Q: The target is a DUF3140 domain-containing protein from Actinomycetes, with this sequence: MAESHVSDELWEEFHAVVNMTSRELADWMVVEASDGGTAVAPDSPELEVGEQVVQILGKRRTDLTPDDIDTMRHVVEQVRTVRGDEPEPEAYDDDVRRMLMSFGHDPLKPAEA

The starting minibinder is: MRPETRMARLARALREANERIIREYEEAGKPIYRLLIRFNASALRRILAKYPDELTEEERREVEEELRKAEEALAQ

This is the structural model for those sequences.
Amino acid sequence: MAESHVSDELWEEFHAVVNMTSRELADWMVVEASDGGTAVAPDSPELEVGEQVVQILGKRRTDLTPDDIDTMRHVVEQVRTVRGDEPEPEAYDDDVRRMLMSFGHDPLKPAEA
Amino acid sequence: MRPETRMARLARALREANERIIREYEEAGKPIYRLLIRFNASALRRILAKYPDELTEEERREVEEELRKAEEALAQ
Repeated sequence: MAESHVSDELWEEFHAVVNMTSRELADWMVVEASDGGTAVAPDSPELEVGEQVVQILGKRRTDLTPDDIDTMRHVVEQVRTVRGDEPEPEAYDDDVRRMLMSFGHDPLKPAEA
Repeated sequence: MRPETRMARLARALREANERIIREYEEAGKPIYRLLIRFNASALRRILAKYPDELTEEERREVEEELRKAEEALAQ
């Protein structure tokens, strides 16, 4: 029923999609919380999502819970949804980039050649 | 019909994903599903507020309907 171990496939997918380190993501979230441009009420879902990703990045693979695994799966799906099939976000629009970075994905990081 | 803009494609993708997440939330009630519904609603509201000219009237109404569904799900 509840699976206590993340599959190799999801583990690899998650870490390919989440290309920011936990430190990079946490630092970005501090900037977002203090930036009046997109900062929202204390219950901002954007900051809460980032916190979930940071918590997962801080765990050993063997310590991931079934709830963590559900979160990882949905993070991968959400990044793919926001990024879509576009080859590259053309302007990497501030709003699209911020949505992706909430999940630990920076679309402006170089892909492997 | 005119070509779908990038924001219209994003809004459609967010609406479709949110429909799935709402069903999962109604079935399991896990906090992550509720959080994702809130995220999707926030993103859709931002698209309406900042990019209204990138959506057709029909597309705007579809986003508004999704926001209503999200609010109903979150009220439970």

A: All structures and effects on binding here are computed, so they are presumably reasonable guesses, not measurements.

Q: What happens with Leu10→Arg and Ser42→Ile in the binder? Leu10 rests against the target's Val82 and Met99, and Ser42 hydrogen-bonds to its Glu46.

A: The variant underperforms badly in silico and cannot be placed reliably on the target, so the starting design remains the reference. Putting a charge against a hydrophobic patch and removing a hydrogen-bonding hydroxyl could both hurt.

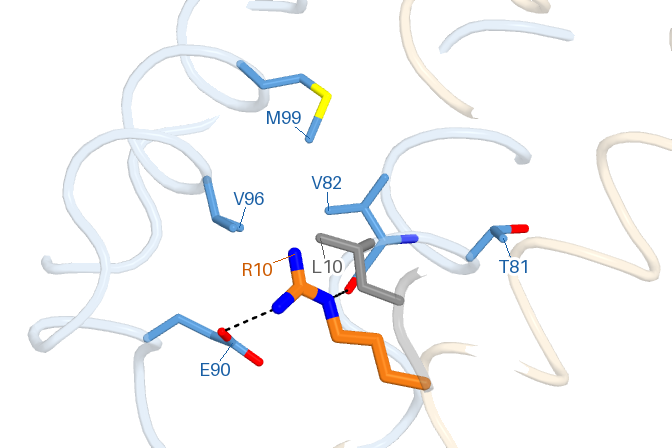
Leu10→Arg near Val82 and Met99, with the old side chain gray, the new one orange and target residues blue. Throughout, dashed lines are the polar contacts of just the one model drawn; the text goes by what most predictions agree on, which may be fewer bonds.

Q: And Arg9→Tyr with Arg38→Gln? Arg9, in the first helix, forms a salt bridge with target Glu86. Arg38, in the second, pairs with target Glu48 and touches Pro45 and the Asp43 backbone.

A: The predicted effect is negative. Tyr9 lies against target Gly84, and Gln38 keeps only Pro45. Neutral side chains probably complement these acidic areas less well.

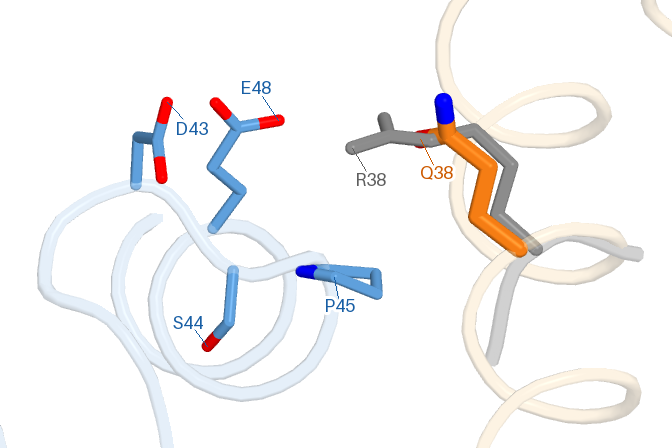
Arg38→Gln beside target Asp43, Pro45 and Glu48.

Q: Binder Leu35 touches target Pro45, Glu48 and Val49, while Phe39 meets Pro45, Glu46, Met99 and Phe103. What about Leu35→Ile with Phe39→Met?

A: This pair underperforms in silico. Ile35 loses Val49, Met39 trades Met99 for Val49, and binder Ser42 loses its hydrogen bond. Both replacements are hydrophobic, so shape seems to matter too.

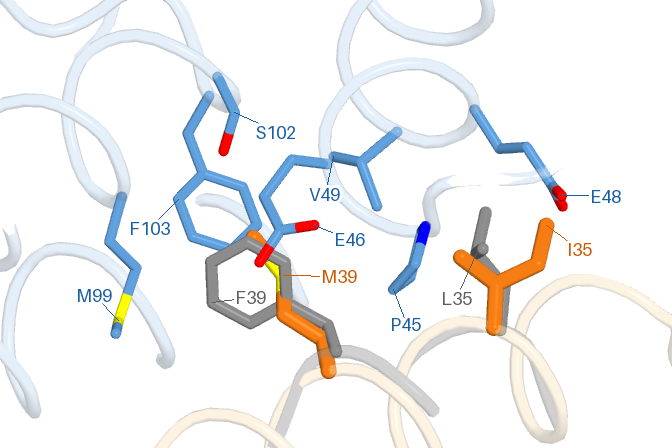
Leu35→Ile and Phe39→Met among target Pro45, Val49, Met99 and Phe103.

Q: How do Leu14→Val and Arg38→Ile fare? Leu14 grazes target Gln78, Thr81 and Val82, and Arg38 has its Glu48 salt bridge and neighboring contacts.

A: The predicted effect is strongly negative. Val14 loses touch with the target, and Ile38 retains only Pro45. The missing charge may contribute, as may the poorer fit of beta-branched residues in helices.

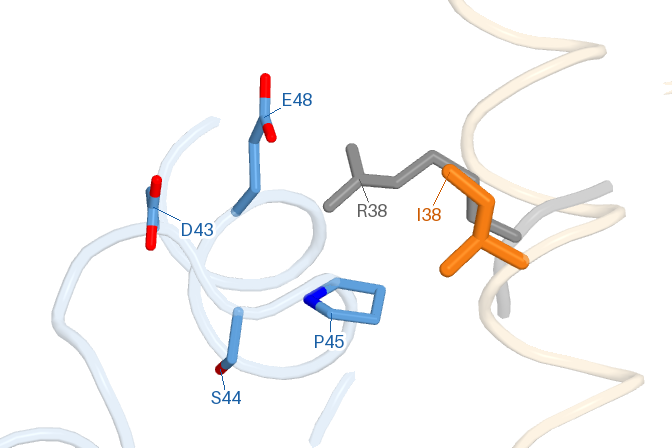
Arg38→Ile near target Asp43, Pro45 and Glu48.

Q: Binder Glu24 hydrogen-bonds to target His74, and Arg46 lies against target Asp95. What comes of Glu24→Trp with Arg46→Leu?

A: The variant outperforms the reference in silico and takes its place. Trp24 rests against His74, and Leu46 still meets Asp95. A broad ring may suit the histidine, and leucine may supply the packing that arginine offered, but their contributions cannot be separated.

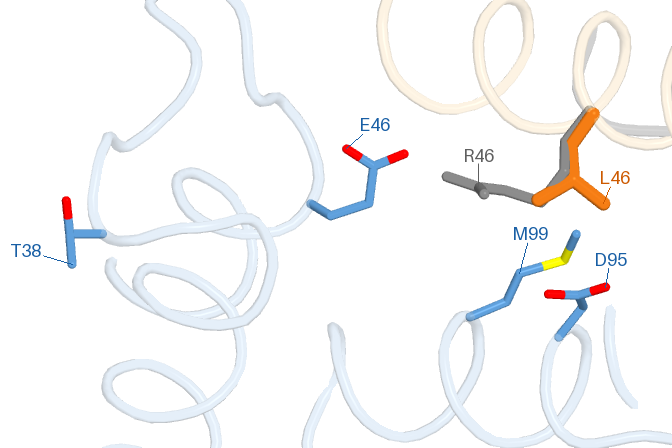
Arg46→Leu near target Asp95 and Met99.

Q: What about Ala13→Lys and Phe39→Glu? Ala13 brushes target Thr81, and Phe39 sits against Glu46, Met99 and Phe103.

A: In silico, it underperforms by a wide margin. Lys13 makes only glancing contact. Glu39 hydrogen-bonds to target Ser102 and keeps Phe103 but loses Met99 and Glu46. A carboxylate probably suits this largely hydrophobic patch poorly.

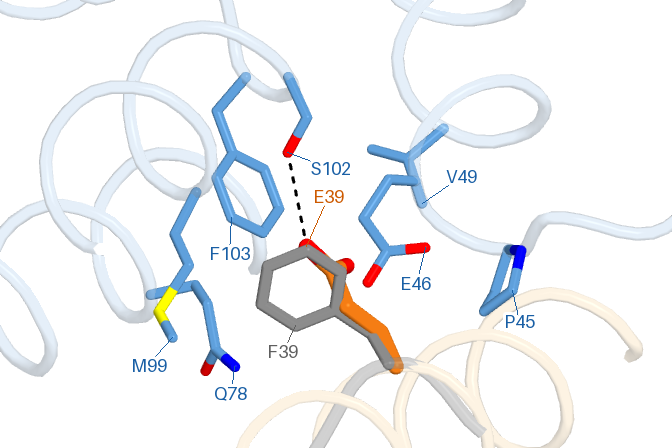
Phe39→Glu near target Met99, Ser102 and Phe103.

Q: And Leu35→Ala with Phe39→Met, where the old side chains cover the target's Pro45, Glu48, Val49, Met99 and Phe103?

A: The predicted effect is negative. Ala35 reaches only Glu48, while Met39 touches Val49, Ser102 and Phe103. New polar contacts from binder Arg9 and Arg34 apparently fail to offset the reduced packing.

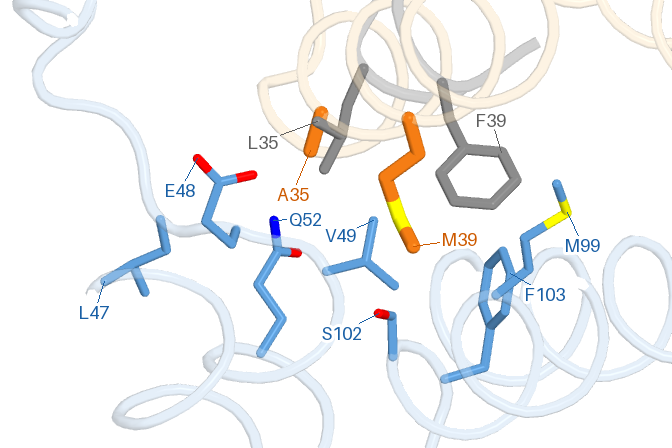
Leu35→Ala and Phe39→Met near target Glu48, Val49 and Phe103.

Q: Binder Ser42 hydrogen-bonds to target Glu46, and Tyr51, just past the second helix, to Asp93 and Asp95. How does Ser42→Gln with Tyr51→Ala compare?

A: It underperforms in silico. Gln42 preserves the Glu46 bond and adds contact with Pro45, whereas Ala51 has no stable partner. Losing the tyrosine's hydrogen bonds is the likelier cost.

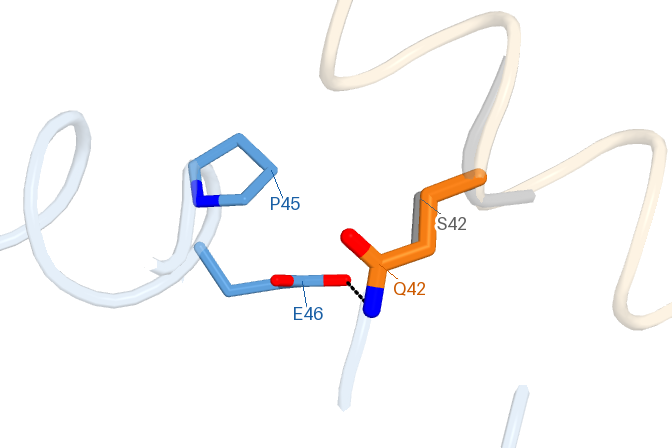
Ser42→Gln beside target Pro45 and Glu46.

Q: What follows from Ala17→Lys and Gly29→Pro? Ala17 only skims target Thr81, and Gly29, in the loop between the helices, has no lasting target contact.

A: The predicted effect is positive, and this becomes the reference. Lys17 reaches target Glu77 to form a salt bridge. Pro29 remains off the interface but may stiffen the loop, so either could help.

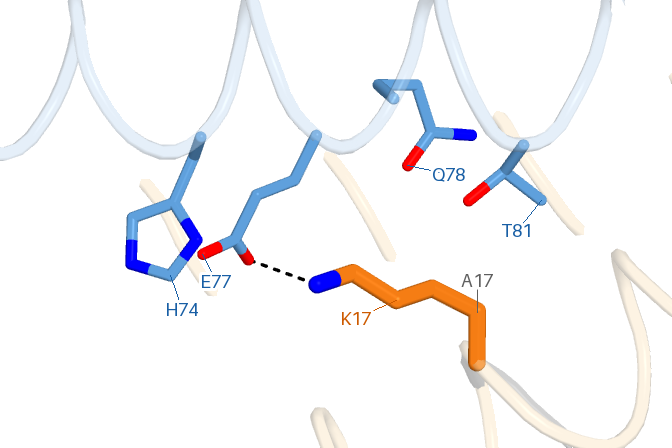
Ala17→Lys near target Glu77 and Thr81.

Q: Binder Leu10 contacts target Val82 and Met99, and Tyr33 leans on His74. What about Leu10→Tyr with Tyr33→Gly?

A: The variant underperforms heavily in silico. Tyr10 moves to target Tyr92 and Val96, Gly33 offers no steady contact, and binder Ile32 also leaves His74. Tyrosine may be too bulky at position 10, while glycine removes a ring and tends to destabilize helices.

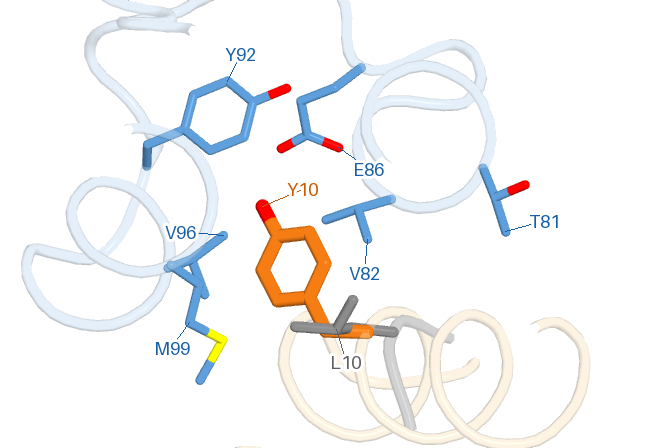
Leu10→Tyr among target Val82, Tyr92, Val96 and Met99.

Q: And Arg6→His with Leu10→Ile? Arg6 touches target Ala91 and hydrogen-bonds to its backbone, and Leu10 meets Val82 and Met99.

A: The predicted effect is about neutral, so the reference stays. His6 settles against target Tyr92 and Ile10 against Val96. The new contacts may roughly balance those lost.

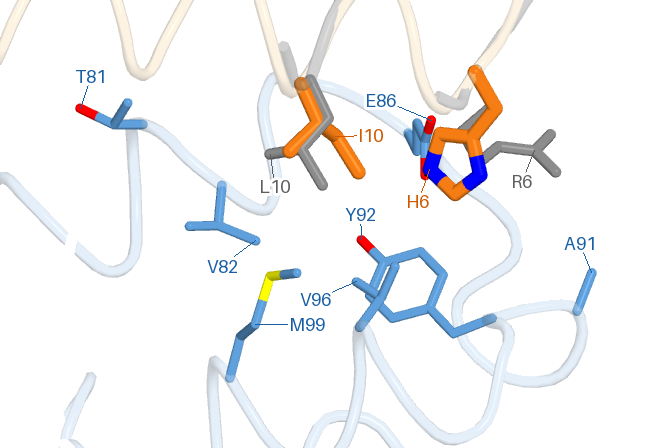
Arg6→His and Leu10→Ile near target Val82, Ala91, Tyr92 and Val96.

Q: How does Ile32→Thr with Phe39→Met do? Ile32 lies against target Thr71 and His74, and Phe39 against Pro45, Glu46, Met99 and Phe103.

A: It underperforms sharply in silico. Thr32 makes only faint contacts, Met39 again swaps Met99 for Val49, and binder Leu36 loses target Phe103. Earlier Met39 variants lose less, hinting that position 32 matters, though their references differ.

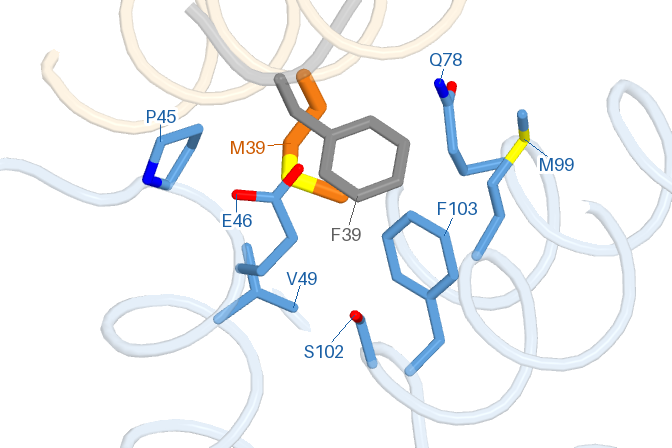
Phe39→Met near target Val49, Met99 and Phe103.

Q: Binder Lys30, in the loop, pairs with target Asp70, and Asn40 hydrogen-bonds to Gln78. What do Lys30→Arg and Asn40→Gln do?

A: Their predicted effect is strongly negative. Arg30 pairs with both Asp67 and Asp70, and Gln40 keeps the Gln78 bond. Binder Leu36 loses Gln78 and Tyr51 loses Asp93, but the contacts hardly explain so large a drop.

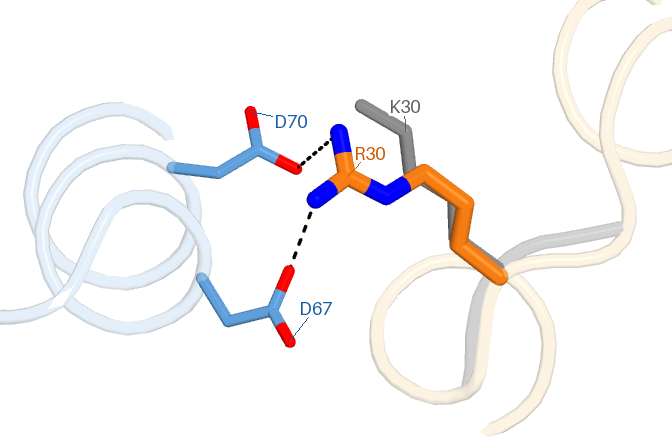
Lys30→Arg beside target Asp67 and Asp70.

Q: What about Met1→Ser and Glu4→Met, at the binder's N-terminus, where neither old residue consistently touches the target?

A: This variant outperforms the reference in silico and is carried forward. Neither new residue has a steady partner, so contacts do not explain it. Serine might cap the first helix, or shedding a negative charge might suit this acidic target.

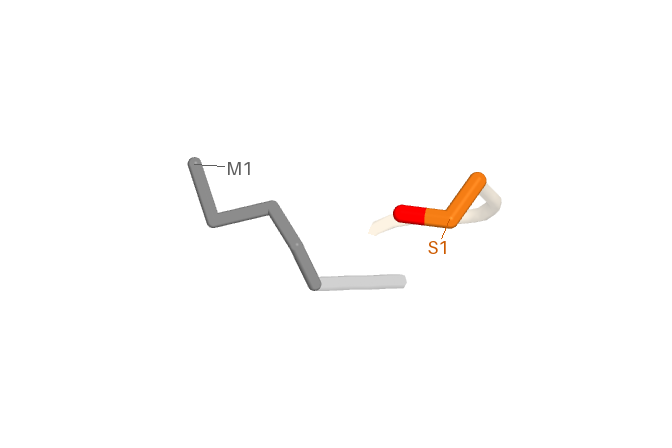
Met1→Ser, with the old binder laid onto the new pose and no target residue close enough to draw.

Q: And Leu35→Met with Arg38→Glu? Leu35 covers target Pro45, Glu48 and Val49, and Arg38 touches Pro45 and now pairs with both Asp43 and Glu48.

A: The predicted effect is negative. Met35 loses Pro45, while Glu38 keeps it but forfeits the salt bridges. An acid is presumably unwelcome beside those carboxylates.

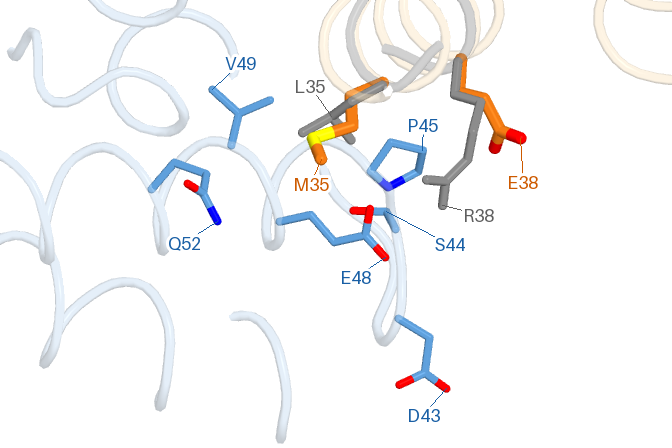
Leu35→Met and Arg38→Glu near target Asp43, Pro45, Glu48 and Val49.

Q: Binder Ile32 now just brushes target Asp70 and Thr71, and Leu36 meets His74, Gln78 and Phe103. What happens with Ile32→Glu and Leu36→Val?

A: The variant greatly underperforms in silico. Glu32 brings its negative charge close to target Asp67 and Asp70, and the shorter Val36 reaches only His74. Repulsion and lost packing are both plausible causes.

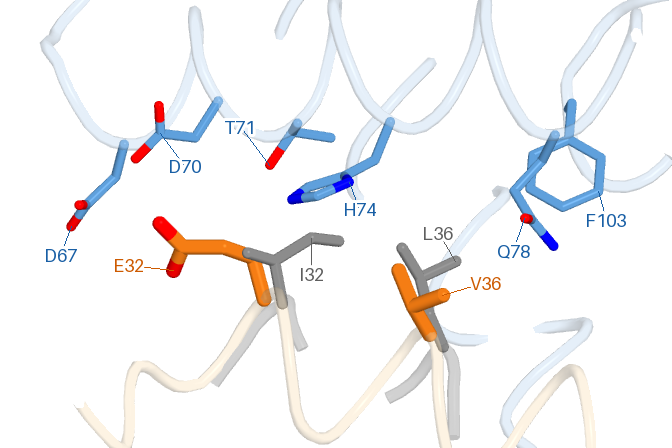
Ile32→Glu and Leu36→Val near target Asp67, Asp70, His74 and Phe103.

Q: How about Ala13→Val with Phe39→Arg? Ala13 lightly touches target Thr81, and Phe39 rests on Glu46, Met99 and Phe103.

A: The predicted effect is strongly negative, and no dependable binding arrangement emerges. As with glutamate, a charge at position 39 probably clashes with the hydrophobic patch, although both variants also change Ala13.

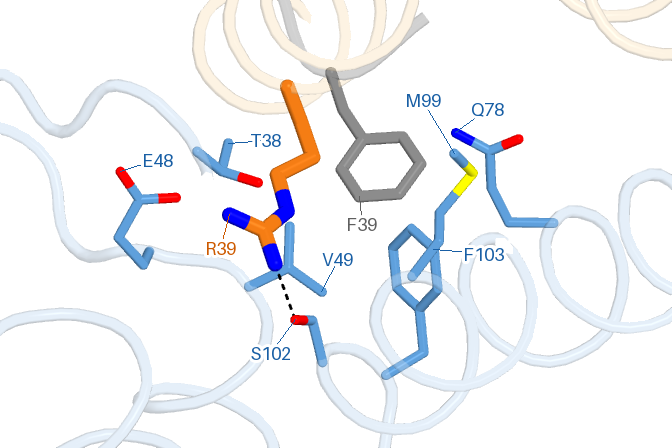
Phe39→Arg near target Val49, Met99 and Phe103.

Q: Binder Arg6 lies along target Glu86, Ala91 and Tyr92, bonding to the Ala91 backbone, and Tyr33 touches His74. What about Arg6→Trp with Tyr33→Trp?

A: It underperforms in silico. Trp33 keeps His74 and adds a hydrogen bond to it, but Trp6 trades arginine's contacts for target Val96. That exchange looks the likelier cost.

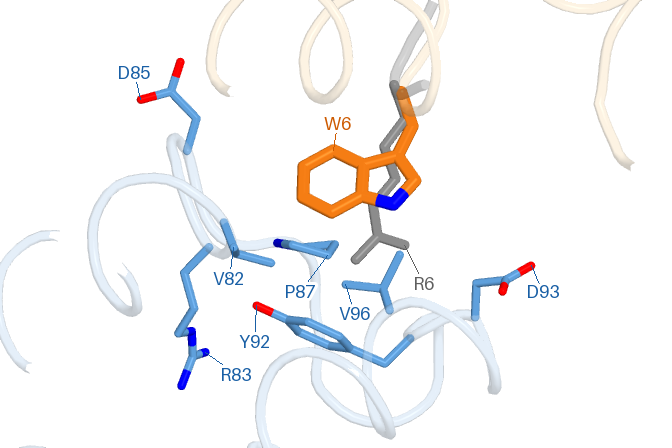
Arg6→Trp near target Val82, Tyr92 and Val96.

Q: And Arg6→Ala with Leu36→Phe? Arg6 has those same contacts, and Leu36 meets target His74, Gln78 and Phe103.

A: The predicted effect is negative. Ala6 only grazes Glu86, while Phe36 keeps leucine's partners and adds target Val75. The loss at position 6 may outweigh that addition, or the ring may crowd the site.

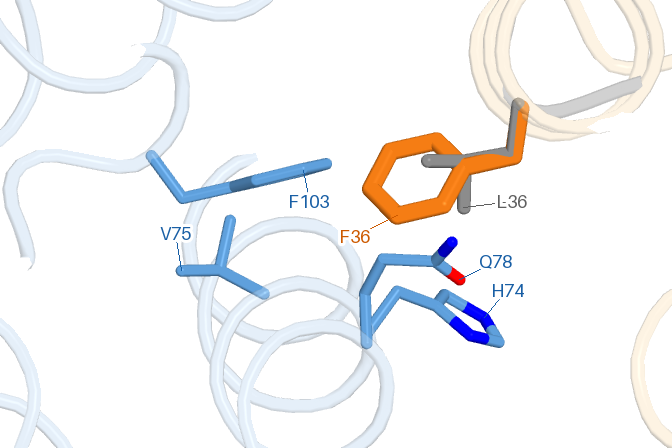
Arg6→Ala's companion replacement, Leu36→Phe, among target His74, Val75, Gln78 and Phe103.

Q: Which design is best overall?

A: The one carrying Met1→Ser, Glu4→Met, Ala17→Lys, Glu24→Trp, Gly29→Pro and Arg46→Leu. It far outperforms the starting design in silico, with a confidently predicted interface: SRPMTRMARLARALREKNERIIRWYEEAPKPIYRLLIRFNASALRLILAKYPDELTEEERREVEEELRKAEEALAQ

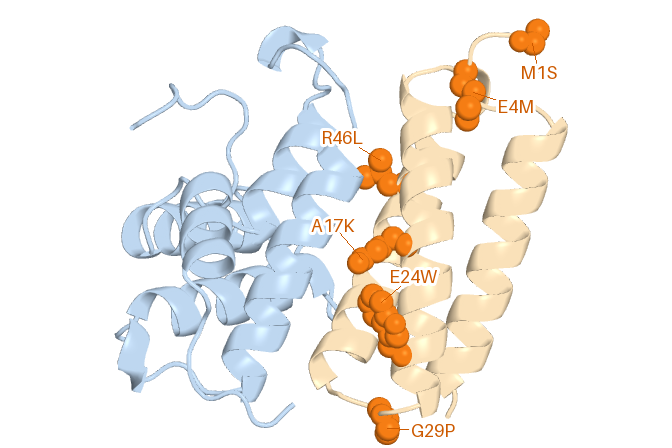
The final complex, with the target pale blue, the binder pale orange and side chains that differ from the start as orange spheres.

Q: What does this target want from a binder?

A: Replacements come in pairs, so preferences at single positions are inferences. The predictions favor a hydrophobic center on the binder's second helix: Leu35 against target Pro45 and Val49, Leu36 against His74 and Phe103, and Phe39 against Met99 and Phe103. Binder Trp24 and Tyr33 offer rings to target His74, while position 10 suits leucine or perhaps isoleucine.

Around this center, they favor positive side chains facing target acids: Arg9 to Glu86, Lys17 to Glu77, Lys30 to Asp70, Arg38 to Asp43 and Glu48, and Lys50 to Asp95. Binder Arg6, Asn40, Ser42 and Tyr51 add hydrogen bonds.

They disfavor charges at binder positions 10 and 39, acids at 32 and 38, and smaller side chains at 33, 35, 36 and 51. Even conservative replacements, such as Phe39→Met or Lys30→Arg with Asn40→Gln, appear in variants that underperform in silico, so keeping the chemical class is no guarantee of fit.